# Nanobody variants against a bacterial DUF2267 domain-containing protein

Target sequence: MSFMDLVQQVAANLEIDQGKAEKGIGAVLMALRMSLDPAGFAQVRLALPNCESLMGRALMSGARTGEMAALIGPTGLMAALAAAGYQKDDIPQLGRLVLEHLRPTIGTAQVEKFLQGAPALRG

Starting nanobody, numbered sequentially along the chain: EVQLVESGGGLVQPGRSLTLSCAASGFTFSTATMGWYRQAPGKQRELVAAIDVRGTEYADSVKGRFTISRDNAKNSIYLQMNSLRPEDTALYYCAAVLLGDVIRIYWGQGTQVTVSS

In silico complex, binder last:
Amino acid sequence: MSFMDLVQQVAANLEIDQGKAEKGIGAVLMALRMSLDPAGFAQVRLALPNCESLMGRALMSGARTGEMAALIGPTGLMAALAAAGYQKDDIPQLGRLVLEHLRPTIGTAQVEKFLQGAPALRG
Amino acid sequence: EVQLVESGGGLVQPGRSLTLSCAASGFTFSTATMGWYRQAPGKQRELVAAIDVRGTEYADSVKGRFTISRDNAKNSIYLQMNSLRPEDTALYYCAAVLLGDVIRIYWGQGTQVTVSS
Repeated sequence: MSFMDLVQQVAANLEIDQGKAEKGIGAVLMALRMSLDPAGFAQVRLALPNCESLMGRALMSGARTGEMAALIGPTGLMAALAAAGYQKDDIPQLGRLVLEHLRPTIGTAQVEKFLQGAPALRG
Repeated sequence: EVQLVESGGGLVQPGRSLTLSCAASGFTFSTATMGWYRQAPGKQRELVAAIDVRGTEYADSVKGRFTISRDNAKNSIYLQMNSLRPEDTALYYCAAVLLGDVIRIYWGQGTQVTVSS
């Protein structure tokens, strides 16, 4: 599934516009980047061309003070999603859609390890 | 060393236009996500516009009035601000997101825009 297919799938399933879908995906990818080692995230880059653009946009959307530490970790993920307009009830489905897209690439073990650190994304 | 230098701010009357510029150095400019933020006194800094290889995005309050653009040959982004209103008064910051080994947002020093009768 290509990058545009994932954006369209998230937008359709959550009944949100493309921009909001892109920001949600970017926030999840940012959290994955902080969870995976460099080799693991290199596989994500291969599966999702332009993933850095999505992360940059999500990060800019969530930044209010310009402090990067506030946007990394559990607080940063939730801040980016809130800034993009996500409600608590939407977040598990967002997580499921993105992580199931990536599971063939990064494997079940890494997905489950990531979800231990980001349980809000468990769909 | 990452540097972002804003220019083009000033005092203007409502309804007039300004163009802000941000010259960037110290990173790979053409693929970076960049944008403009603003901070009015006593308020939180807010995103005004962002640009990357996929396109642009704007805050609702400036849509239709402001345009962000990028010139890769000059390593610069611009903010064209039309139909300025007093509520656009703020310190405007250029920002860049770098996604190397460490994720960081870099900020310029800011350029003041004051819209007053």

All structures and binding outcomes here came from computed predictions of the interface, not from measurements.

## CDR2 and CDR3 along the target's helices

The first variant combined D to Q at position 52 with L to Y at position 99. In CDR2, D52 had hydrogen-bonded to target S53 and formed a salt bridge with R57. In CDR3, L99 had rested against target E52 and M55, its backbone bonding to R33. The pair was predicted to impair binding severely. The complex could not be modelled reliably, so neither mutation could be singled out.

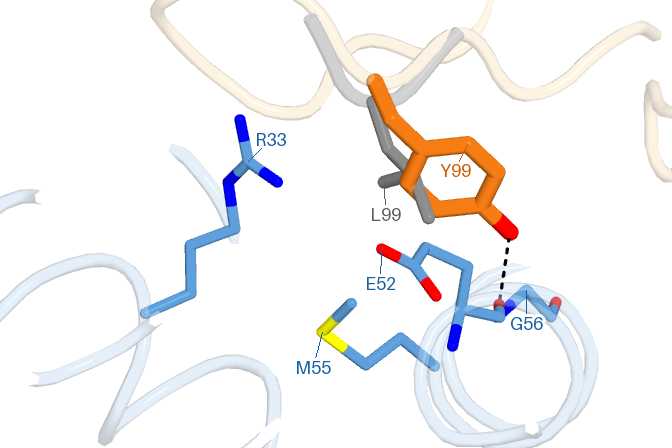
L to Y at position 99, with the old side chain gray, the new one orange, and target R33, E52, M55 and G56 blue. Dashes in these pictures mark polar contacts in a single prediction; the text counts only contacts that most of the models share.

I to L at position 105 altered a CDR3 residue that lay against target L59 and M68. The swap was predicted to be harmless, without benefit. Leucine met target G66 instead, apparently an even trade.

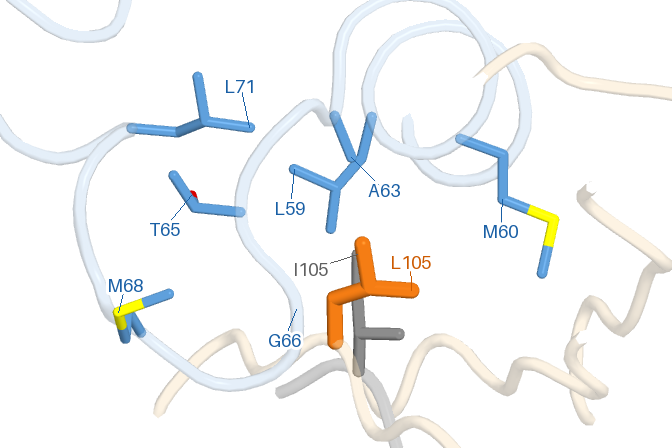
I to L at position 105, near target L59, G66 and M68.

G to I at position 55 added a side chain where the CDR2 backbone bonded to target R57. This was predicted to be harmful, and no dependable binding mode emerged. The turn may have needed glycine's flexibility.

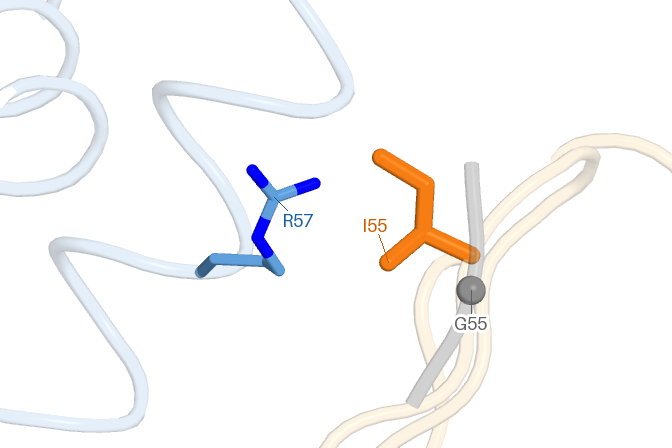
G to I at position 55, beside target R57.

Next came A to V at position 95, which had grazed target M60, with L to D at position 99, which had contacted target E52 and M55. Together they were predicted to impair binding. The binder's placement was too uncertain to show why.

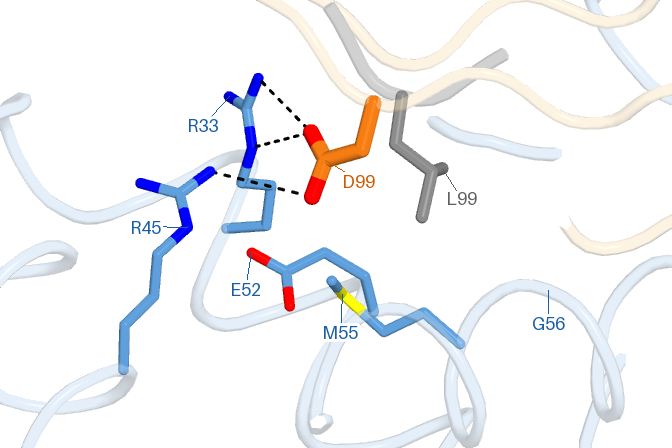
L to D at position 99, among target R33, R45, E52 and M55.

R to K at position 104 changed a CDR3 residue with no lasting hold on the target. Predicted binding stayed level. Lysine kept the positive charge and likewise found no regular partner.

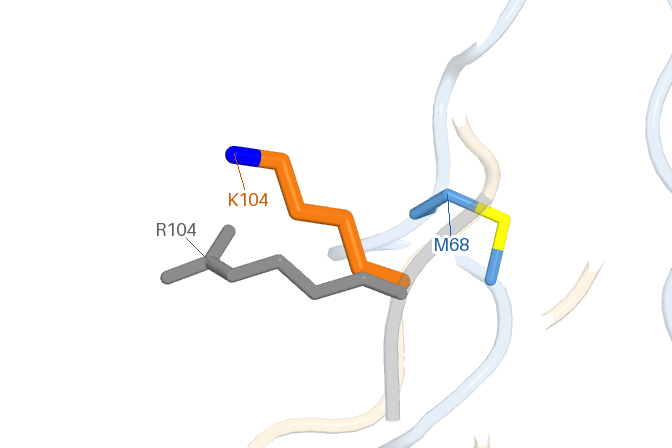
R to K at position 104, with target M68.

D to E at position 52 lengthened the partner of target S53 and R57, while I to W at position 103 enlarged a residue touching target R33 and M34. The combination was predicted to be harmful. Crowding was plausible, but there was no trustworthy geometry to confirm it.

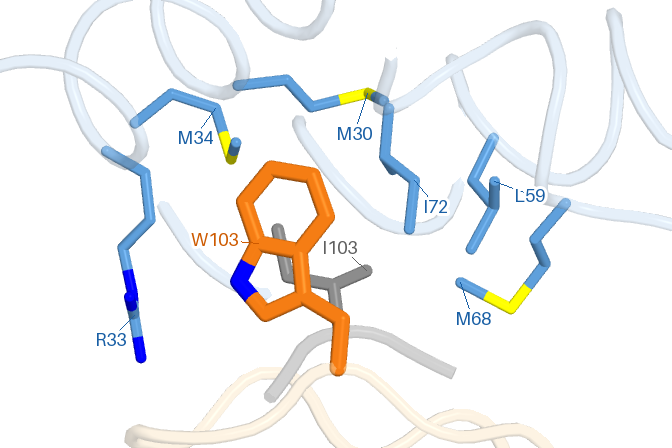
I to W at position 103, near target M30, R33 and M34.

A to M at position 96, which had skimmed target M60, accompanied I to M at position 105, the neighbour of target L59 and M68. This variant was predicted to improve binding and replaced the starting design as the baseline. Binder M96 remained peripheral, while M105 settled against target M60 and M68. Binder D101 gained a backbone hydrogen bond to target R33, and binder E57 lost its salt bridge to target R57. Flexible M105 may have suited the nonpolar patch, though neither mutation was tested alone.

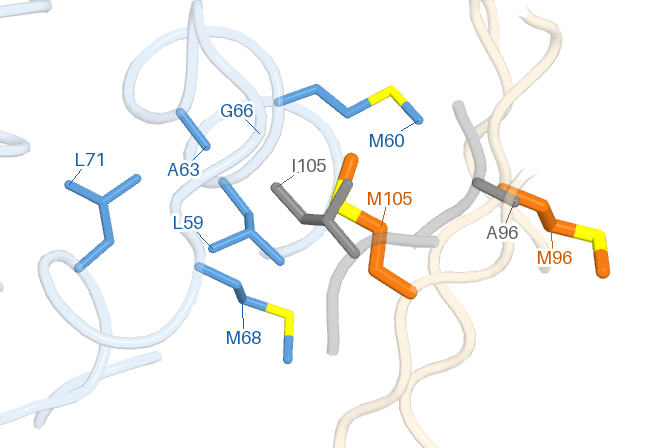
I to M at position 105 and A to M at position 96, near target L59, M60 and M68.

## Loop residues around target R33 and R57

L to D at position 99 was paired with M to V at position 105. The leucine had touched target E52 and M55, and the methionine target M60 and M68. The pair was predicted to be harmless and was not kept. Binder D99 formed salt bridges with target R33 and R45 but sat near the negative E52, so attraction and repulsion may have offset each other. Binder V105 contacted target L59 and M68.

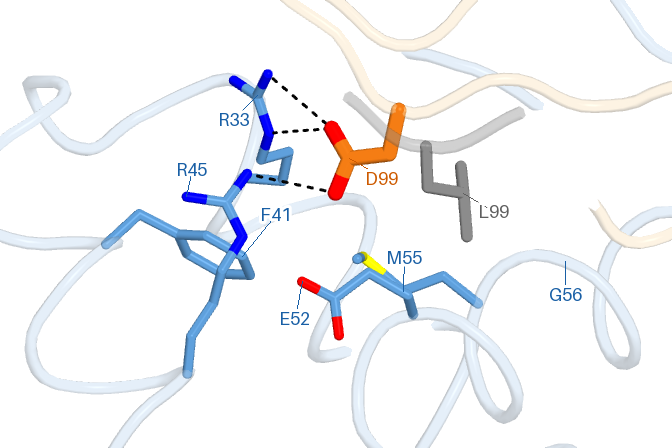
L to D at position 99, with target R33, R45 and E52.

G to K at position 55 replaced the glycine whose backbone bonded to target R57. The mutation was predicted to impair binding. Lysine formed a salt bridge with target E22, but the backbone bond disappeared. As with isoleucine, a side chain here probably disturbed the turn.

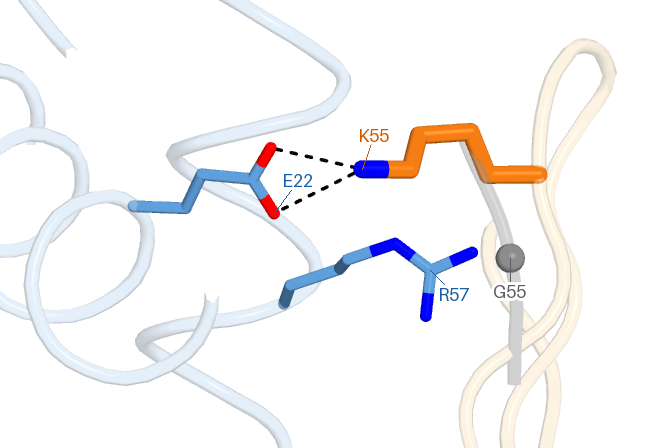
G to K at position 55, with target E22 and R57.

G to S at position 100 altered another glycine, this one bonded through its backbone to target R33. The predicted effect was neutral. Serine preserved the bond, suggesting room for a small side chain.

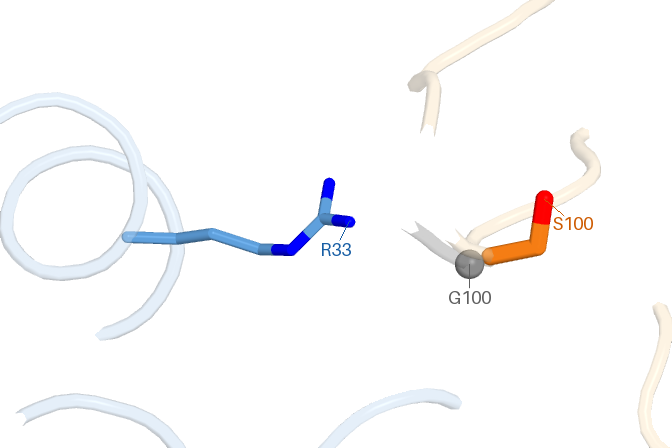
G to S at position 100, beside target R33.

R to I at position 104 removed an arginine that only brushed target M68 in this baseline. It was predicted to be harmful. Isoleucine made no persistent contact. Binder D101 and W107 lost their contacts with target R33 and G66, respectively, although CDR2 regained contacts with target R57. Since lysine had been tolerated, a flexible, charged residue here may have supported the loop's shape.

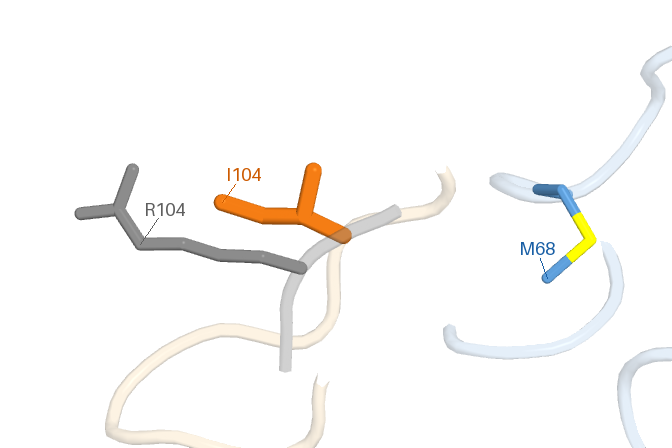
R to I at position 104, with target M68.

T to L at position 33, in CDR1, came with V to T at position 53. Binder T33 had lain against target G56 and M60, and binder V53 had just reached target S53. These mutations were predicted to be harmless, and the baseline stood. Leucine kept the same partners, while the new threonine had no stable one. Gains and losses elsewhere seemed to balance.

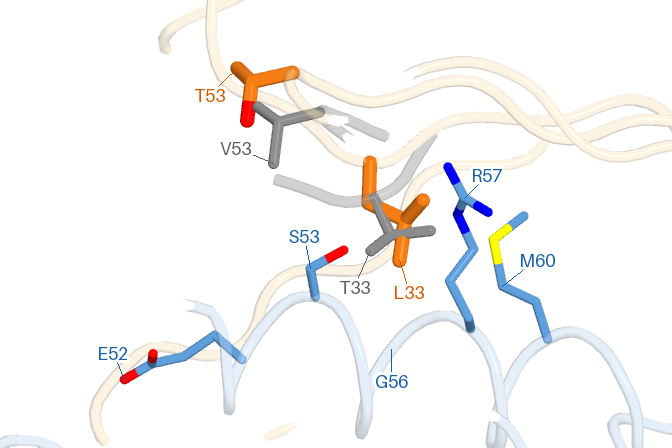
T to L at position 33 and V to T at position 53, near target S53, G56 and M60.

I to P at position 103 changed a residue then touching target R33 and M68. This single mutation was predicted to improve binding greatly and entered the baseline. Proline nestled against target M30, L59 and I72. Binder L47 reached target R64 and binder E57 recovered its bridge to target R57, although binder D101 lost its bond to target R33. Proline's ring restricts the backbone and may have held CDR3 in a shape that fitted this hydrophobic surface.

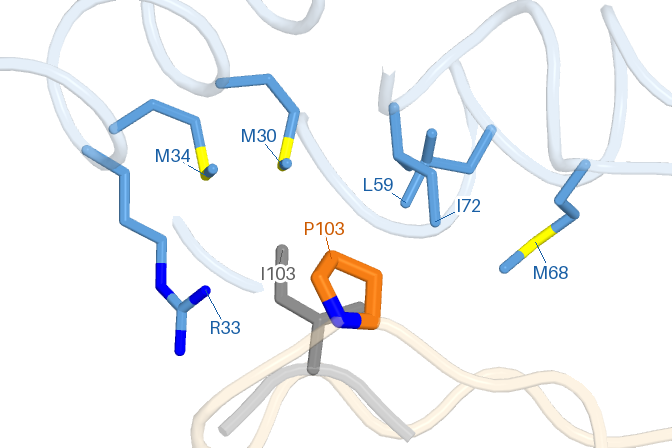
I to P at position 103, among target M30, R33, L59, M68 and I72.

## The CDRs around target S53 and M60

M to G at position 34 and A to replace V at position 53 shortened two marginal contacts, the first with target M60 and the second with target N50 and S53. The variant was predicted to be harmful. Faint contacts with target M60 and S53 persisted, so the interface did not explain the loss. Binder M34 normally points into the nanobody core, which glycine might have loosened.

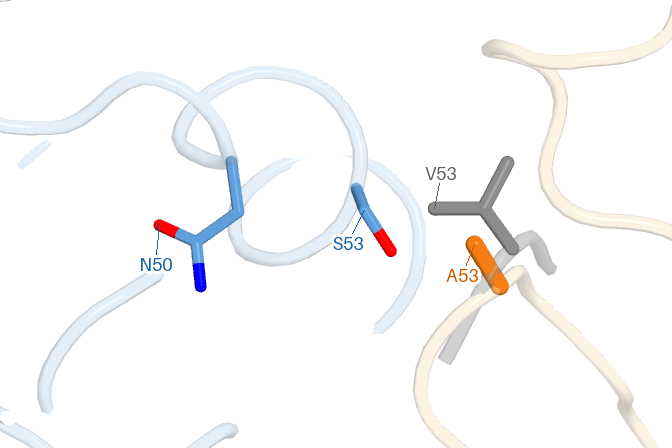
V to A at position 53, near target N50 and S53.

Another variant combined T to I at position 33, M to A at position 96 and L to F at position 99. Binder T33 had touched target G56, R57 and M60 and bonded to the R57 backbone. Binder M96 had grazed target M60, and binder L99 had met target E52 and M55. The set was predicted to impair binding. Phenylalanine additionally reached target M30, R33 and G56, but isoleucine lacked threonine's hydrogen bond and M60 contact. Framework Y37 also let go of target A63, T65 and G66. These losses may have outweighed the broader aromatic contact.

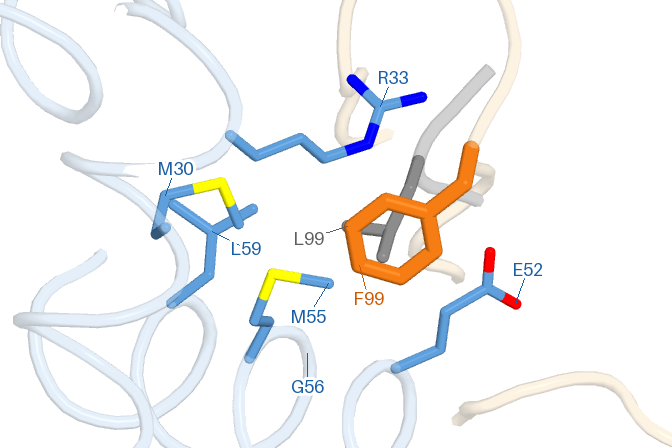
L to F at position 99, among target M30, R33, E52 and M55.

D to T at position 52, which had formed a salt bridge with target R57, was then combined with the same M to A at position 96 and L to F at position 99. This set was predicted to be helpful and became the baseline. Binder T52 leaned on target R57, and binder F99 covered target R33, E52, M55, G56 and L59. Binder T33 and V53 gained hydrogen bonds to target S53. The contrast with the previous variant pointed to keeping T33, introducing T52 or both, and did not isolate phenylalanine's share.

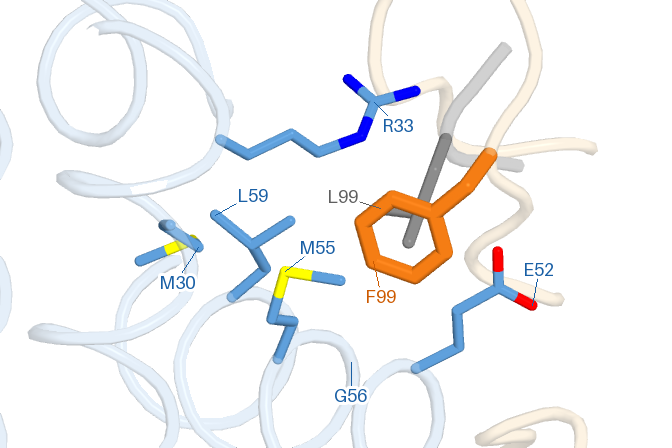
L to F at position 99, among target R33, E52, M55 and L59.

R to Q at position 54 came with T to Q at position 56. Binder R54 had formed salt bridges with target D5 and E22 and touched V7, while binder T56 had skimmed target R57. Predicted binding hardly moved, and neither mutation was kept. Binder Q54 met target F3, and binder Q56 stayed marginal. The lost bridges may have been worth little, as is common for those exposed to water.

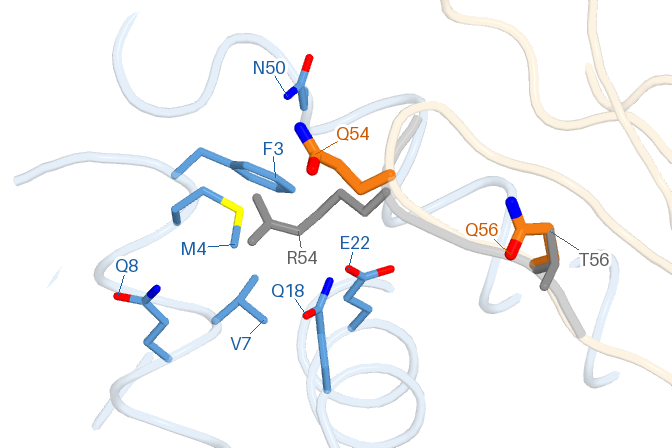
R to Q at position 54 and T to Q at position 56, with target F3, V7 and E22.

T to A at position 33, V to Y at position 97 and M to E at position 105 all changed neighbours of target M60. The threonine had also bonded to the target backbone, the valine had touched target G56, L59 and M68, and the methionine target G66 and M68. The variant was predicted to be very harmful and could not be placed with confidence. A lost hydroxyl, added bulk or a charge against a nonpolar surface could each have contributed.

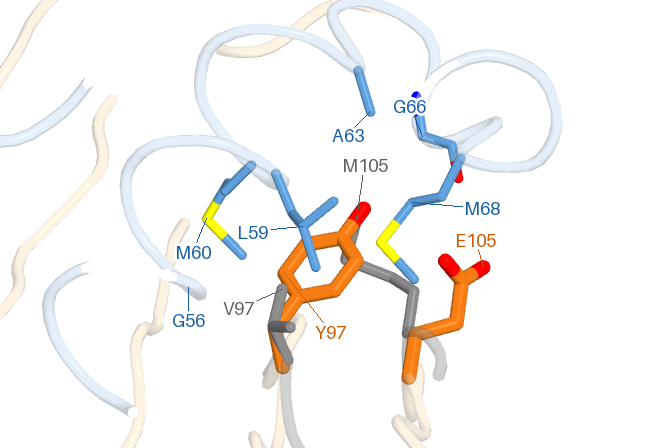
V to Y at position 97 and M to E at position 105, overlaid on the baseline's pose near target L59, M60 and M68.

T to A at position 31 and A to E at position 96 changed residues that lightly touched target S53 and M60, respectively. They were predicted to impair binding sharply. Alanine had no regular contact and glutamate stayed peripheral, yet binder T33 lost its hydrogen bonds to the target backbone and binder Y37 left target M60. Position 96 had accepted alanine and methionine, so a charge there may have distorted the loop bases, though position 31 could also have mattered.

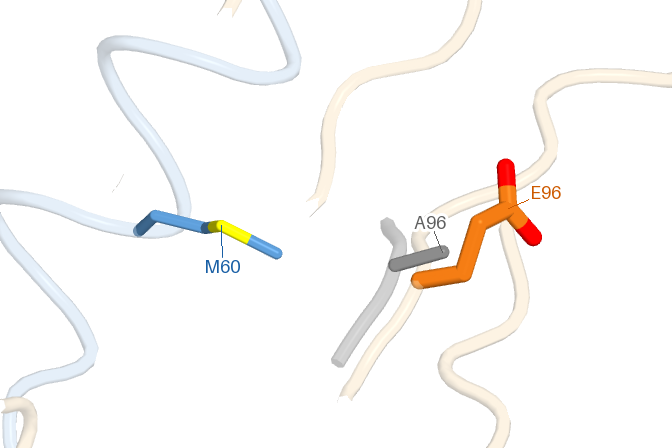
A to E at position 96, with target M60.

## The whole interface

The best design carried D to T at position 52, L to F at position 99, I to P at position 103 and I to M at position 105, with position 96 back at alanine. Together these mutations were predicted to improve binding greatly over the start, and the interface was modelled with confidence.

Final sequence: EVQLVESGGGLVQPGRSLTLSCAASGFTFSTATMGWYRQAPGKQRELVAAITVRGTEYADSVKGRFTISRDNAKNSIYLQMNSLRPEDTALYYCAAVLFGDVPRMYWGQGTQVTVSS

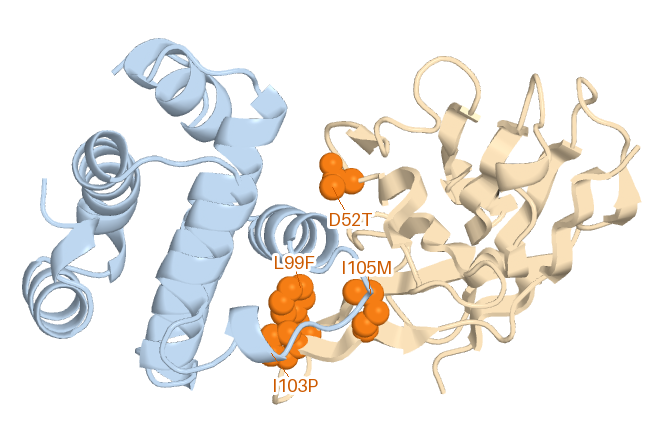
The final complex, with the target pale blue, the binder pale orange and side chains that differ from the start as orange spheres.

The predictions favored a binder that covered target G56, L59, M60 and M68 with nonpolar side chains: compact valine at 97 and flexible methionine at 105. Proline at 103, against target L59 and I72, was the clearest single gain. Phenylalanine at 99 and threonine at 52 were favored within a combination. Around this core, binder T33 and Y37 offered hydroxyls to the target backbone, binder E57 paired with target K23, R57 and R64, and the CDR3 backbone held target R33.

The predictions also favored keeping glycine at binder position 55 and arginine or lysine at 104, and new salt bridges did not ensure a gain. With less certainty, because the mutations came in groups, they argued against large aromatics at 97 or 103, negative charge at 96 or 105, longer side chains at 52 and glycine at 34.